# Nanobody variants against hydantoin racemase

The target is hydantoin racemase from Pseudomonadota: MKILLLNPNTSADITQLMLGVGQRAAAAGTELVPCTAARGVPYIATRTEAQIGGAVALELLAEHHRQVDAAIIAAFGDPGLFAARELFDIPVVGMAEAAMLTACMAGRRFAIVTFAQALGPWYEECVRAHGLWDRCAGIRMLDDPFRAVSEVGTEKEDLLVELAKQTIAERDADVLIFAGAPLSGLAERVAGRIPVPVIDQVVAAVKQAEALLALRLHKATAGTYRRPGAKPTTGLPDALAARLEHRDY

The starting nanobody, numbered sequentially along its chain: EVQLVESGGGLVQAGGSLRLFCAASGFTFPIKMDAWLRQAPGKRREWVATIWDDGTTKYADSVKDRFTISRDNAKNTVSLQMNSLKPEDTAIYFCAREVLITLGGLVHNEIYWGQGTQVTVSS

The predicted pose of the binder on its target:
């Protein structure tokens, strides 16, 4: 199986971090195909940047969807996920949805811990959009400056572990999620220091994509997730235009 | 019953012209688009031209300015005027139609294909 690992930000080092984690988790016979956005921002942290990242994810999927069996939108917050699932025939998995649904099978309430205050409101909206707010014990963020987004998981490891322990105690969380692409692989390194299950967002996404492929589900042809009807477009990149215009045979 | 039937194919010399027709019958649902596609031996099916329900047209780069798609609602036909034909235009040409089906409160898109008509351009 080939699974597209789609990073909607422009940081190739974040893509490589996630790829390393995902390759260790992938089953034999699963190939992860990394993809880094050529335009957008170096890290998505706001609603504005998520809107842009979502559009970029659709453009990249339009370019690559015929060459892979499934795709992961590899940004916690799942920018563009619902639109991608509507528009494309392959399974599309979001890192946030995969982590949260996996957490729901391991306990009653999960908590989300992340590295920056700006992420809080956007991640809350993501949890609510998935209908999982009643399963969420809370979202907690470090209030501590960091040097580089791509290295924050190692730089702030001890602070993130302590925030996780504090959140578990204060909120009665049954499961912990370290959220945000730069924190990929942190769960594996620190699980022994945290008294509840810790979900890695990339591992969850890879395993969920493999599970969906094993189920051999077909694309919906009715209902609200059917492919939108053909419509002419103006000013879109050609691959995305072709997908929307139904000329991508 | 729903049908699309292509006609107008044949043998033509390079530089010549040909007009294809797609006769549509039995369609009761709103049309979203009509298209022409082609398939050369040993190659994948290739998009040629589309006309949408609002009359907007688009063409593949390889045929732009040589081919014209049009729709005659009174005759229930879609046509493809092909000018300045090249040997590379040799293929089986298919028409396709996408409609929006509403049945029992369900809404979905359905695409129908014709059987194809052969176009051969000799050098």
């Amino acid at each position: 199986m080939k699974i597209l690992l789609l990073n909607p930000n422009t940081s190739a080092d974040i893509t490589q971090l996630m790829l390393g984690v995902g390759q260790r988790a992938a089953a034999a016979g699963t190939e992860l195909v990394p993809c880094t956005a050529a335009r957008g921002v170096p890290y998505i942290a706001t609603r504005t940047e998520a809107q842009i990242g979502g559009a970029v994810a659709l453009e990249l999927l339009a370019e690559h969807h015929r060459q892979v069996d499934a795709a992961i939108i590899a940004a916690f917050g799942d920018p563009g996920l619902f639109a991608a699932r509507e528009l494309f025939d392959i399974p599309v998995v979001g890192m946030a949805e995969a982590a949260m649904l996996t957490a729901c099978m391991a306990g009653r309430r999960f908590a989300i811990v992340t590295f920056a205050q700006a992420l809080g409101p956007w991640y809350e909206e993501c949890v609510r959009a998935h209908g999982l707010w009643d399963r969420c014990a809370g979202i907690r963020m470090l209030d501590d400056p960091f040097r580089a987004v791509s290295e924050v998981g190692t730089e702030k490891e001890d602070l993130l572990v302590e925030l996780a322990k504090q959140t578990i105690a204060e909120r009665d969380a049954d499961v912990l999620i370290f959220a945000g692409a730069p924190l990929s692989g942190l769960a594996e390194r620190v699980a022994g220091r945290i008294p509840v299950p810790v979900i890695d967002q990339v591992v969850a996404a890879v395993k969920q994509a493999e599970a969906l492929l094993a189920l051999r589900l077909h694309k919906a042809t009715a209902g609200t997730y059917r492919r939108p009807g053909a419509k002419p477009t103006t000013g879109l990149p050609d691959a995305l235009a072709a997908r929307l215009e139904h000329r991508d045979y | 019953e729903v049908q699309l039937v292509e006609s107008g194919g044949g043998l033509v010399q390079a530089g010549g012209s040909l007009r294809l027709f797609c006769a549509a019958s039995g369609f009761t649902f709103p049309i979203k688009m009509d298209a022409w596609l082609r398939q050369a031996p040993g190659k994948r099916r290739e998009w040629v031209a589309t006309i949408w329900d609002d009359g907007t047209t688009k063409y593949a780069d390889s045929v732009k300015d040589r081919f014209t798609i049009s729709r005659d609602n009174a005759k229930n036909t879609v046509s493809l005027q092909m000018n300045s034909l090249k040997p590379e235009d040799t293929a089986i040409y298919f028409c396709a139609r996408e409609v929006l089906i509403t049945l029992g409160g369900l809404v979905h898109n359905e695409i129908y294909w014709g059987q194809g008509t052969q176009v051969t351009v000799s050098s």

All structures and binding effects here are computed, and only experiments could confirm them.

## CDR3 and the edge of CDR2

In the binder's CDR3, E98 hydrogen-bonds to the backbone of target A230 and to target H246, which it also rests against. Is E98->I favourable or unfavourable for binding?

It is predicted to be unfavourable, so the starting design remains the template, the design on which the next candidate is built. No reliable bound arrangement emerges for this candidate. The isoleucine side chain cannot form hydrogen bonds, which probably explains the loss.

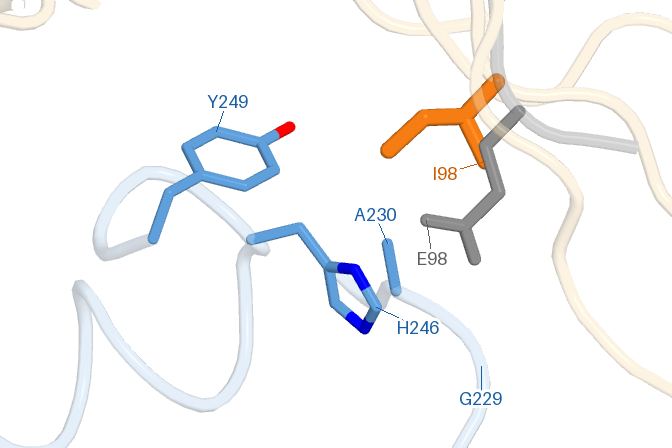
E98->I is shown with target G229, A230, H246 and Y249, with the old side chain in gray, the new one in orange and target residues in blue. Only one of the repeated predictions is pictured each time, with dashes for its possible hydrogen bonds; the text follows the consensus of the predictions, so the two can differ.

Binder T57, in CDR2, has no consistent contact with the target. Is it true that T57->I would impair recognition?

Not true; predicted recognition stays about level, and the template keeps T57. I57 also finds no lasting partner, although binder M33 loses its contact with target A230. A side chain that does not engage the target plausibly has more freedom to vary.

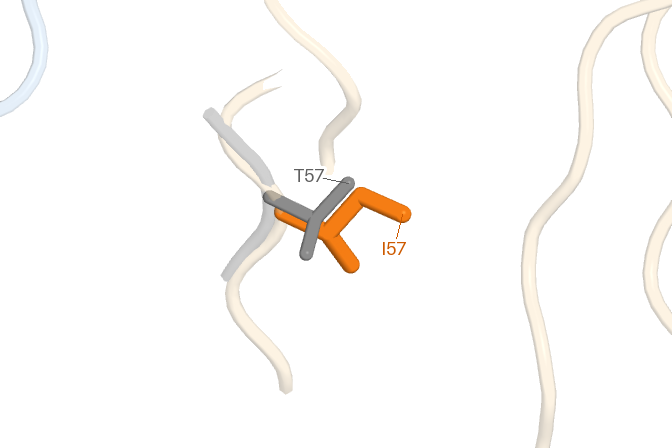
T57->I is shown with no target residue near enough to draw.

Binder V107, in CDR3, lies against target R226. Put plainly, does V107->Y help or harm binding?

It harms predicted binding, and V107 stays. The candidate cannot be placed on the target with confidence, so its contacts are unknown. A tyrosine ring may be too bulky for a spot that accommodates compact valine.

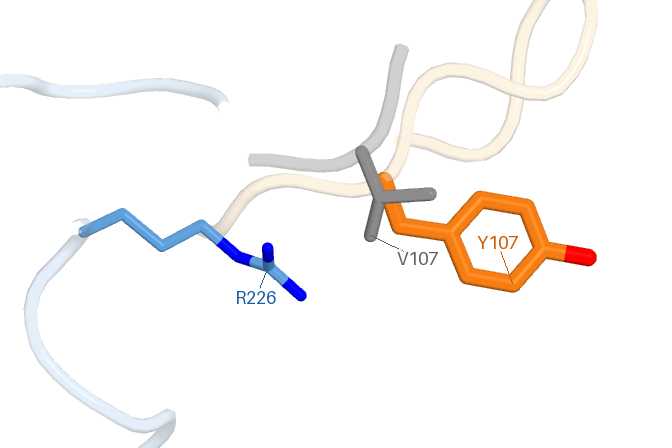
V107->Y is shown beside target R226.

Binder L100, also in CDR3, only grazes target R226. Would L100->I be favourable or unfavourable?

Neither; it looks neutral in the prediction and is not carried forward. I100 brushes target G229 instead. Exchanging one marginal hydrophobic contact for another probably changes little.

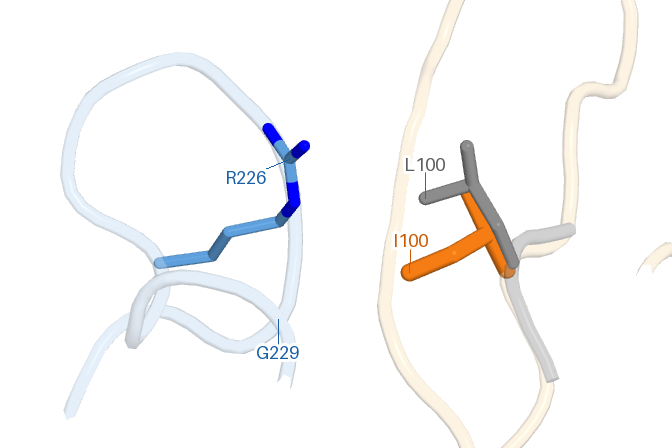
L100->I is shown with target R226 and G229.

## Around target A230

Binder M33, in CDR1, sits against target A230. The replacement M33->Y would impair recognition of the target: true or not?

Not true; computed recognition holds steady, and the template retains M33. Y33 keeps the A230 contact, touches target H246 and hydrogen-bonds to target Y249. However, binder E98 loses its hydrogen bond to the A230 backbone, so the gains and the loss may cancel.

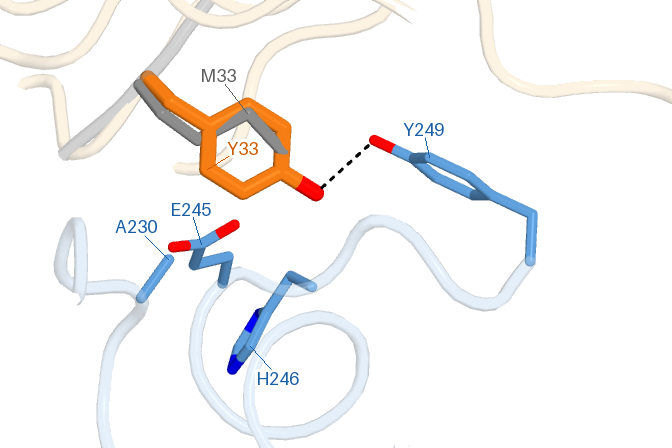
M33->Y is shown with target A230, E245, H246 and Y249.

Binder E98 links the target's A230 backbone and H246 through hydrogen bonds. Does shortening it with E98->A help or harm binding?

It is expected to harm binding, and the template is unchanged. No dependable model of the complex results. Since both small alanine and larger isoleucine fare worse than glutamate, the missing carboxylate is a likelier cause than crowding.

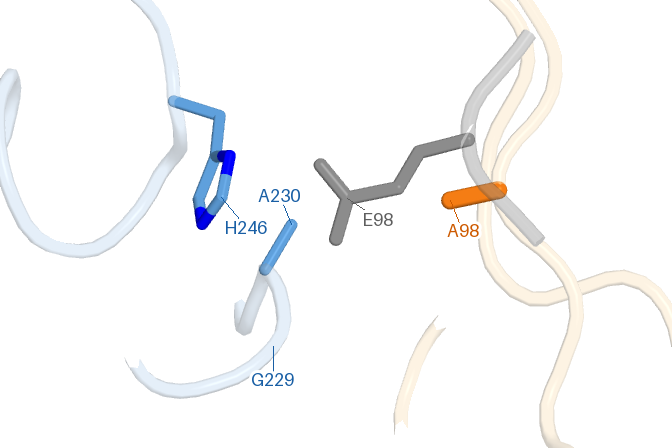
E98->A is shown with target G229, A230 and H246.

In CDR2, binder W52 lies across target A230, K231, P232 and E245. Is W52->N a favourable or an unfavourable replacement?

The prediction is unfavourable, and the replacement is dropped. How this candidate would sit on the target is uncertain. Small, polar asparagine probably cannot supply the broad packing surface of an aromatic ring.

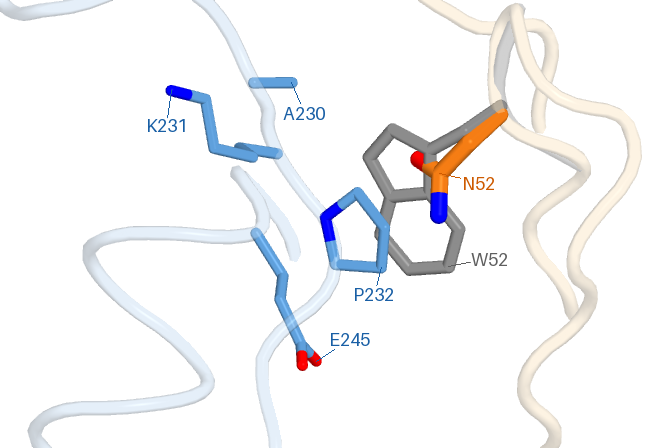
W52->N is laid onto the earlier design's pose, with target A230, K231, P232 and E245 drawn.

## Along the target loop from R226 to P232

Binder L100 makes only glancing contact with target R226. Is it true that L100->R would impair recognition?

No; modelled recognition is much the same, and the template keeps L100. R100 brings a positive charge close to the positive R226, with no evident penalty. Two flexible side chains may be able to ease the repulsion by turning toward water.

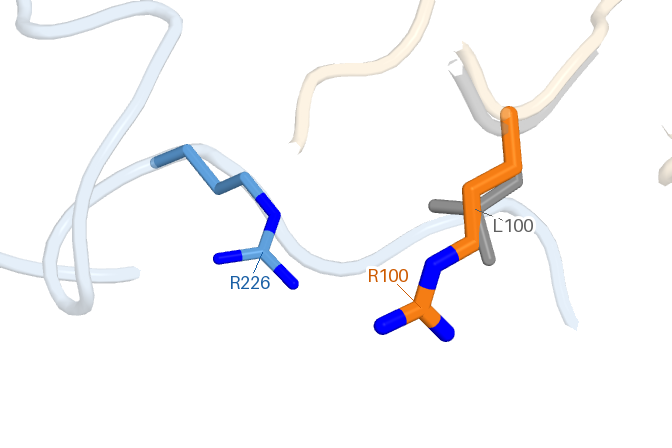
L100->R is shown beside target R226.

The double ring of binder W52 covers target A230, K231, P232 and E245. In plain terms, does W52->F help or harm binding?

It helps predicted binding greatly, and this candidate becomes the template. F52 touches the same target residues, while binder K32 gains a contact with target G229. Taken with the asparagine result, this suggests that the site needs an aromatic face, and that a smaller ring lets the neighbouring CDR1 settle against the target.

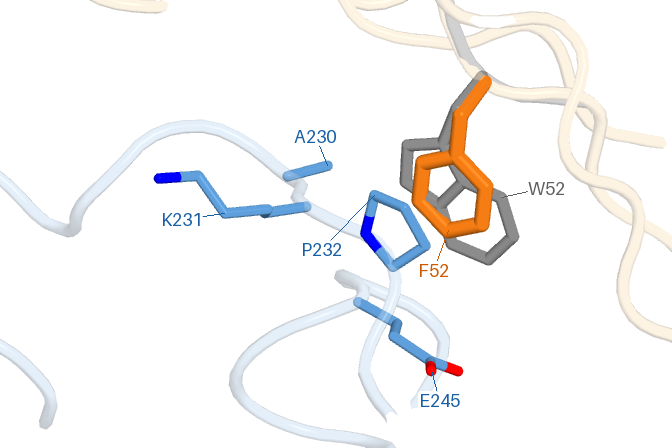
W52->F is shown with target A230, K231, P232 and E245.

## Hydrogen bonds to the target backbone

Binder N109, in CDR3, hydrogen-bonds to the backbone of target R227. On the template that now carries F52, is N109->H favourable or unfavourable?

It is computed to be unfavourable, so N109 stays. H109 preserves the hydrogen bond and adds contact with target G229. Elsewhere, binder W47 parts from target Y249, binder H108 parts from target A222, and the backbone hydrogen bond between binder V107 and target G223 disappears. Making room for the ring may shift the binder enough to loosen these contacts.

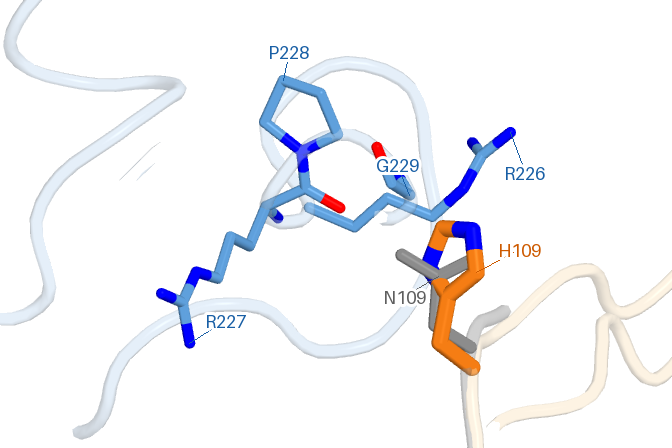
N109->H is shown with target R226, R227, P228 and G229.

In this template, binder E98 still hydrogen-bonds to target H246 and the A230 backbone. E98->S would impair recognition: is that true?

True; predicted recognition is severely impaired, and E98 is kept. S98 scarcely reaches H246 and makes neither hydrogen bond. The contacts of binder K32 with target G229 and binder W47 with target Y249 also vanish. Serine is polar, but it appears too short to bridge the partners that glutamate joins.

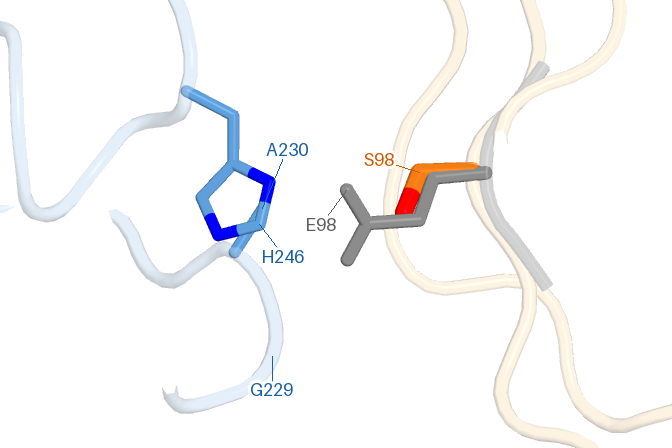
E98->S is shown with target G229, A230 and H246.

Binder K58, in CDR2, hydrogen-bonds to the backbone of target T233 and lies along target E245, with which it forms a salt bridge. Does K58->H help or harm binding?

It harms modelled binding by a wide margin and is not adopted. H58 touches target P232 and hydrogen-bonds to E245, but the salt bridge and the T233 bond are gone, as is the contact of binder W47 with target Y249. Histidine is shorter than lysine and mostly uncharged, so reach and positive charge probably both matter here.

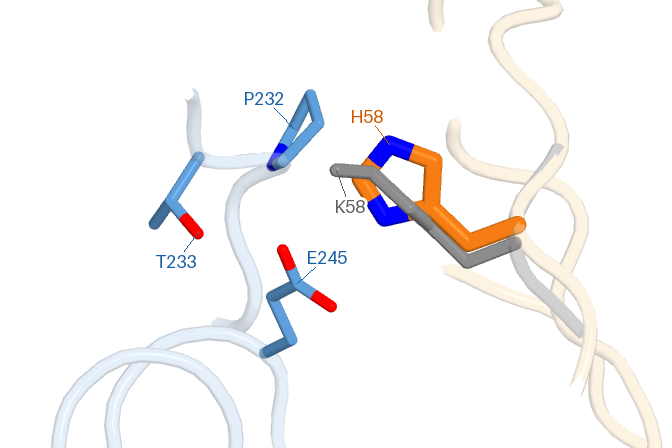
K58->H is shown with target P232, T233 and E245.

## The CDR2 rim and the CDR3 face

Binder D54, in CDR2, makes only faint contact with target P232. Would D54->Y be favourable or unfavourable for binding?

It is predicted to be strongly unfavourable, and the template retains D54. Y54 has no consistent contact with the target. The contacts do not explain so large a drop, though aspartate often stabilises tight turns and might help to shape this loop.

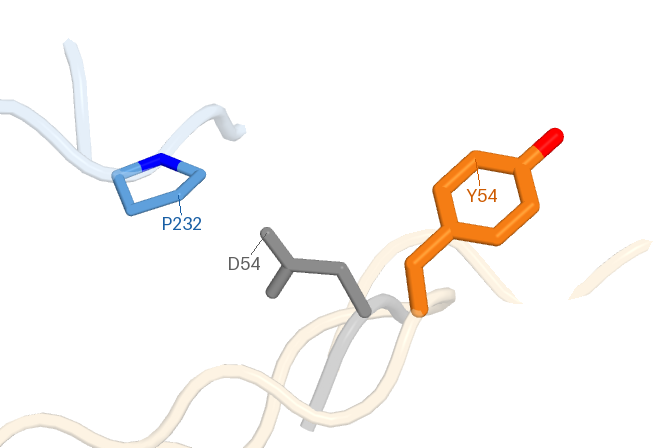
D54->Y is shown near target P232.

Binder N109 has the backbone of target R227 as its hydrogen-bond partner. Is it true that N109->Q would impair recognition?

Yes; recognition is expected to suffer, and the replacement is set aside. Like histidine, Q109 keeps the bond and adds contact with target G229, this time with no contacts lost elsewhere. The contacts alone give no cause, but two larger residues faring worse suggests limited room beside the target loop.

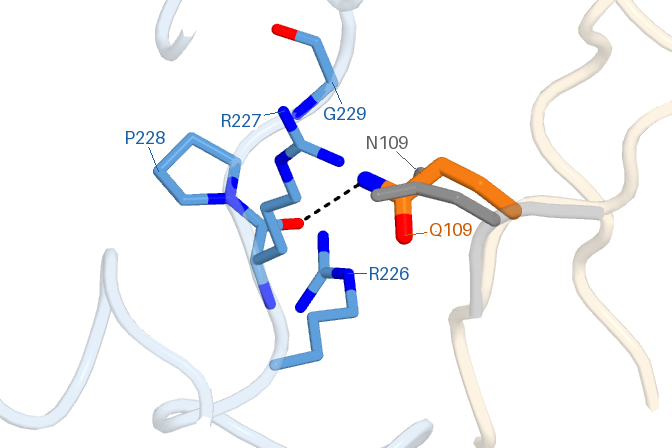
N109->Q is shown with target R226, R227, P228 and G229.

Binder L100 sits just within reach of target R226. Simply put, does L100->E help or harm binding?

It helps predicted binding, and E100 joins F52 in the template. E100 forms a salt bridge with R226. Leucine, isoleucine and arginine all fare about alike here, so the gain probably comes from adding an attraction that none of them offers.

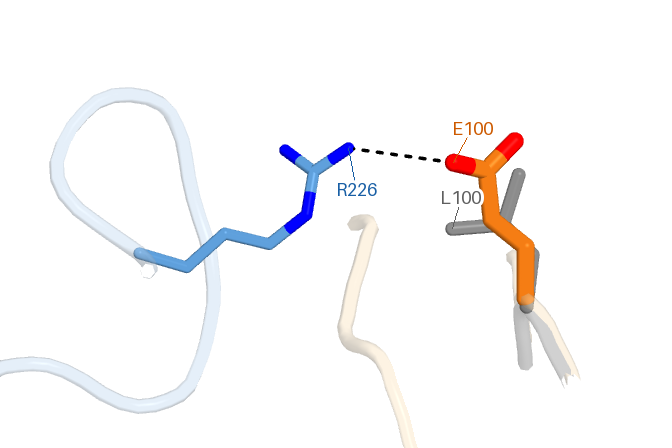
L100->E is shown beside target R226.

Binder E98 rests against target H246 and hydrogen-bonds to both it and the target's A230 backbone. Is E98->R favourable or unfavourable on the new template?

The computed effect is strongly unfavourable, and E98 remains. R98 still touches and hydrogen-bonds to H246, but the A230 bond is lost, along with the contact of binder K32 with target G229. Arginine is longer and donates hydrogen bonds where glutamate accepts them, which probably prevents it from holding both partners.

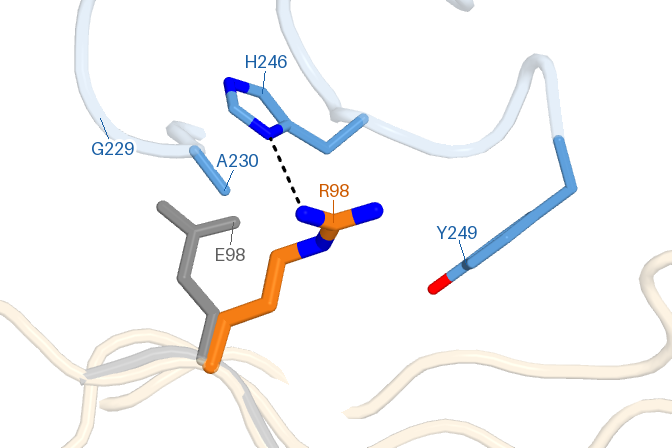
E98->R is shown with target G229, A230, H246 and Y249.

## The whole interface

The best design carries W52->F and L100->E: EVQLVESGGGLVQAGGSLRLFCAASGFTFPIKMDAWLRQAPGKRREWVATIFDDGTTKYADSVKDRFTISRDNAKNTVSLQMNSLKPEDTAIYFCAREVEITLGGLVHNEIYWGQGTQVTVSS

Its predicted binding is far better than that of the starting design, although confidence in the modelled interface is only moderate.

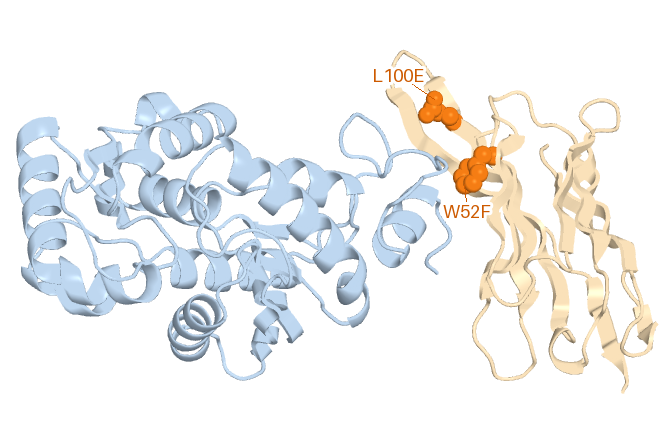
The final complex is shown with the target in pale blue, the binder in pale orange and the side chains changed by W52->F and L100->E as orange spheres.

What does this target want from a binder? The predictions favour an aromatic residue at binder position 52, with phenylalanine ahead of tryptophan, against target A230, K231, P232 and E245. They also favour well-matched charged side chains on the binder: E98 to bridge the target's A230 backbone and H246, K58 to join target T233 and E245, and E100 to pair with target R226.

Compact residues are preferred at binder positions 107 and 109, with valine ahead of tyrosine and asparagine ahead of histidine or glutamine, although the N109 hydrogen bond is not among the final design's steady contacts. Binder framework residues L37 and W47 lie against target Y249, but no candidate tests them. Binder positions 33 and 57 each tolerate the one replacement tried, without gain.

The predictions argue against replacing binder E98, removing the ring at 52, or putting histidine at 58 or tyrosine at 54. They also give no reason to enlarge a side chain merely for an extra contact, which brings no net benefit at binder position 33 and accompanies a loss at 109.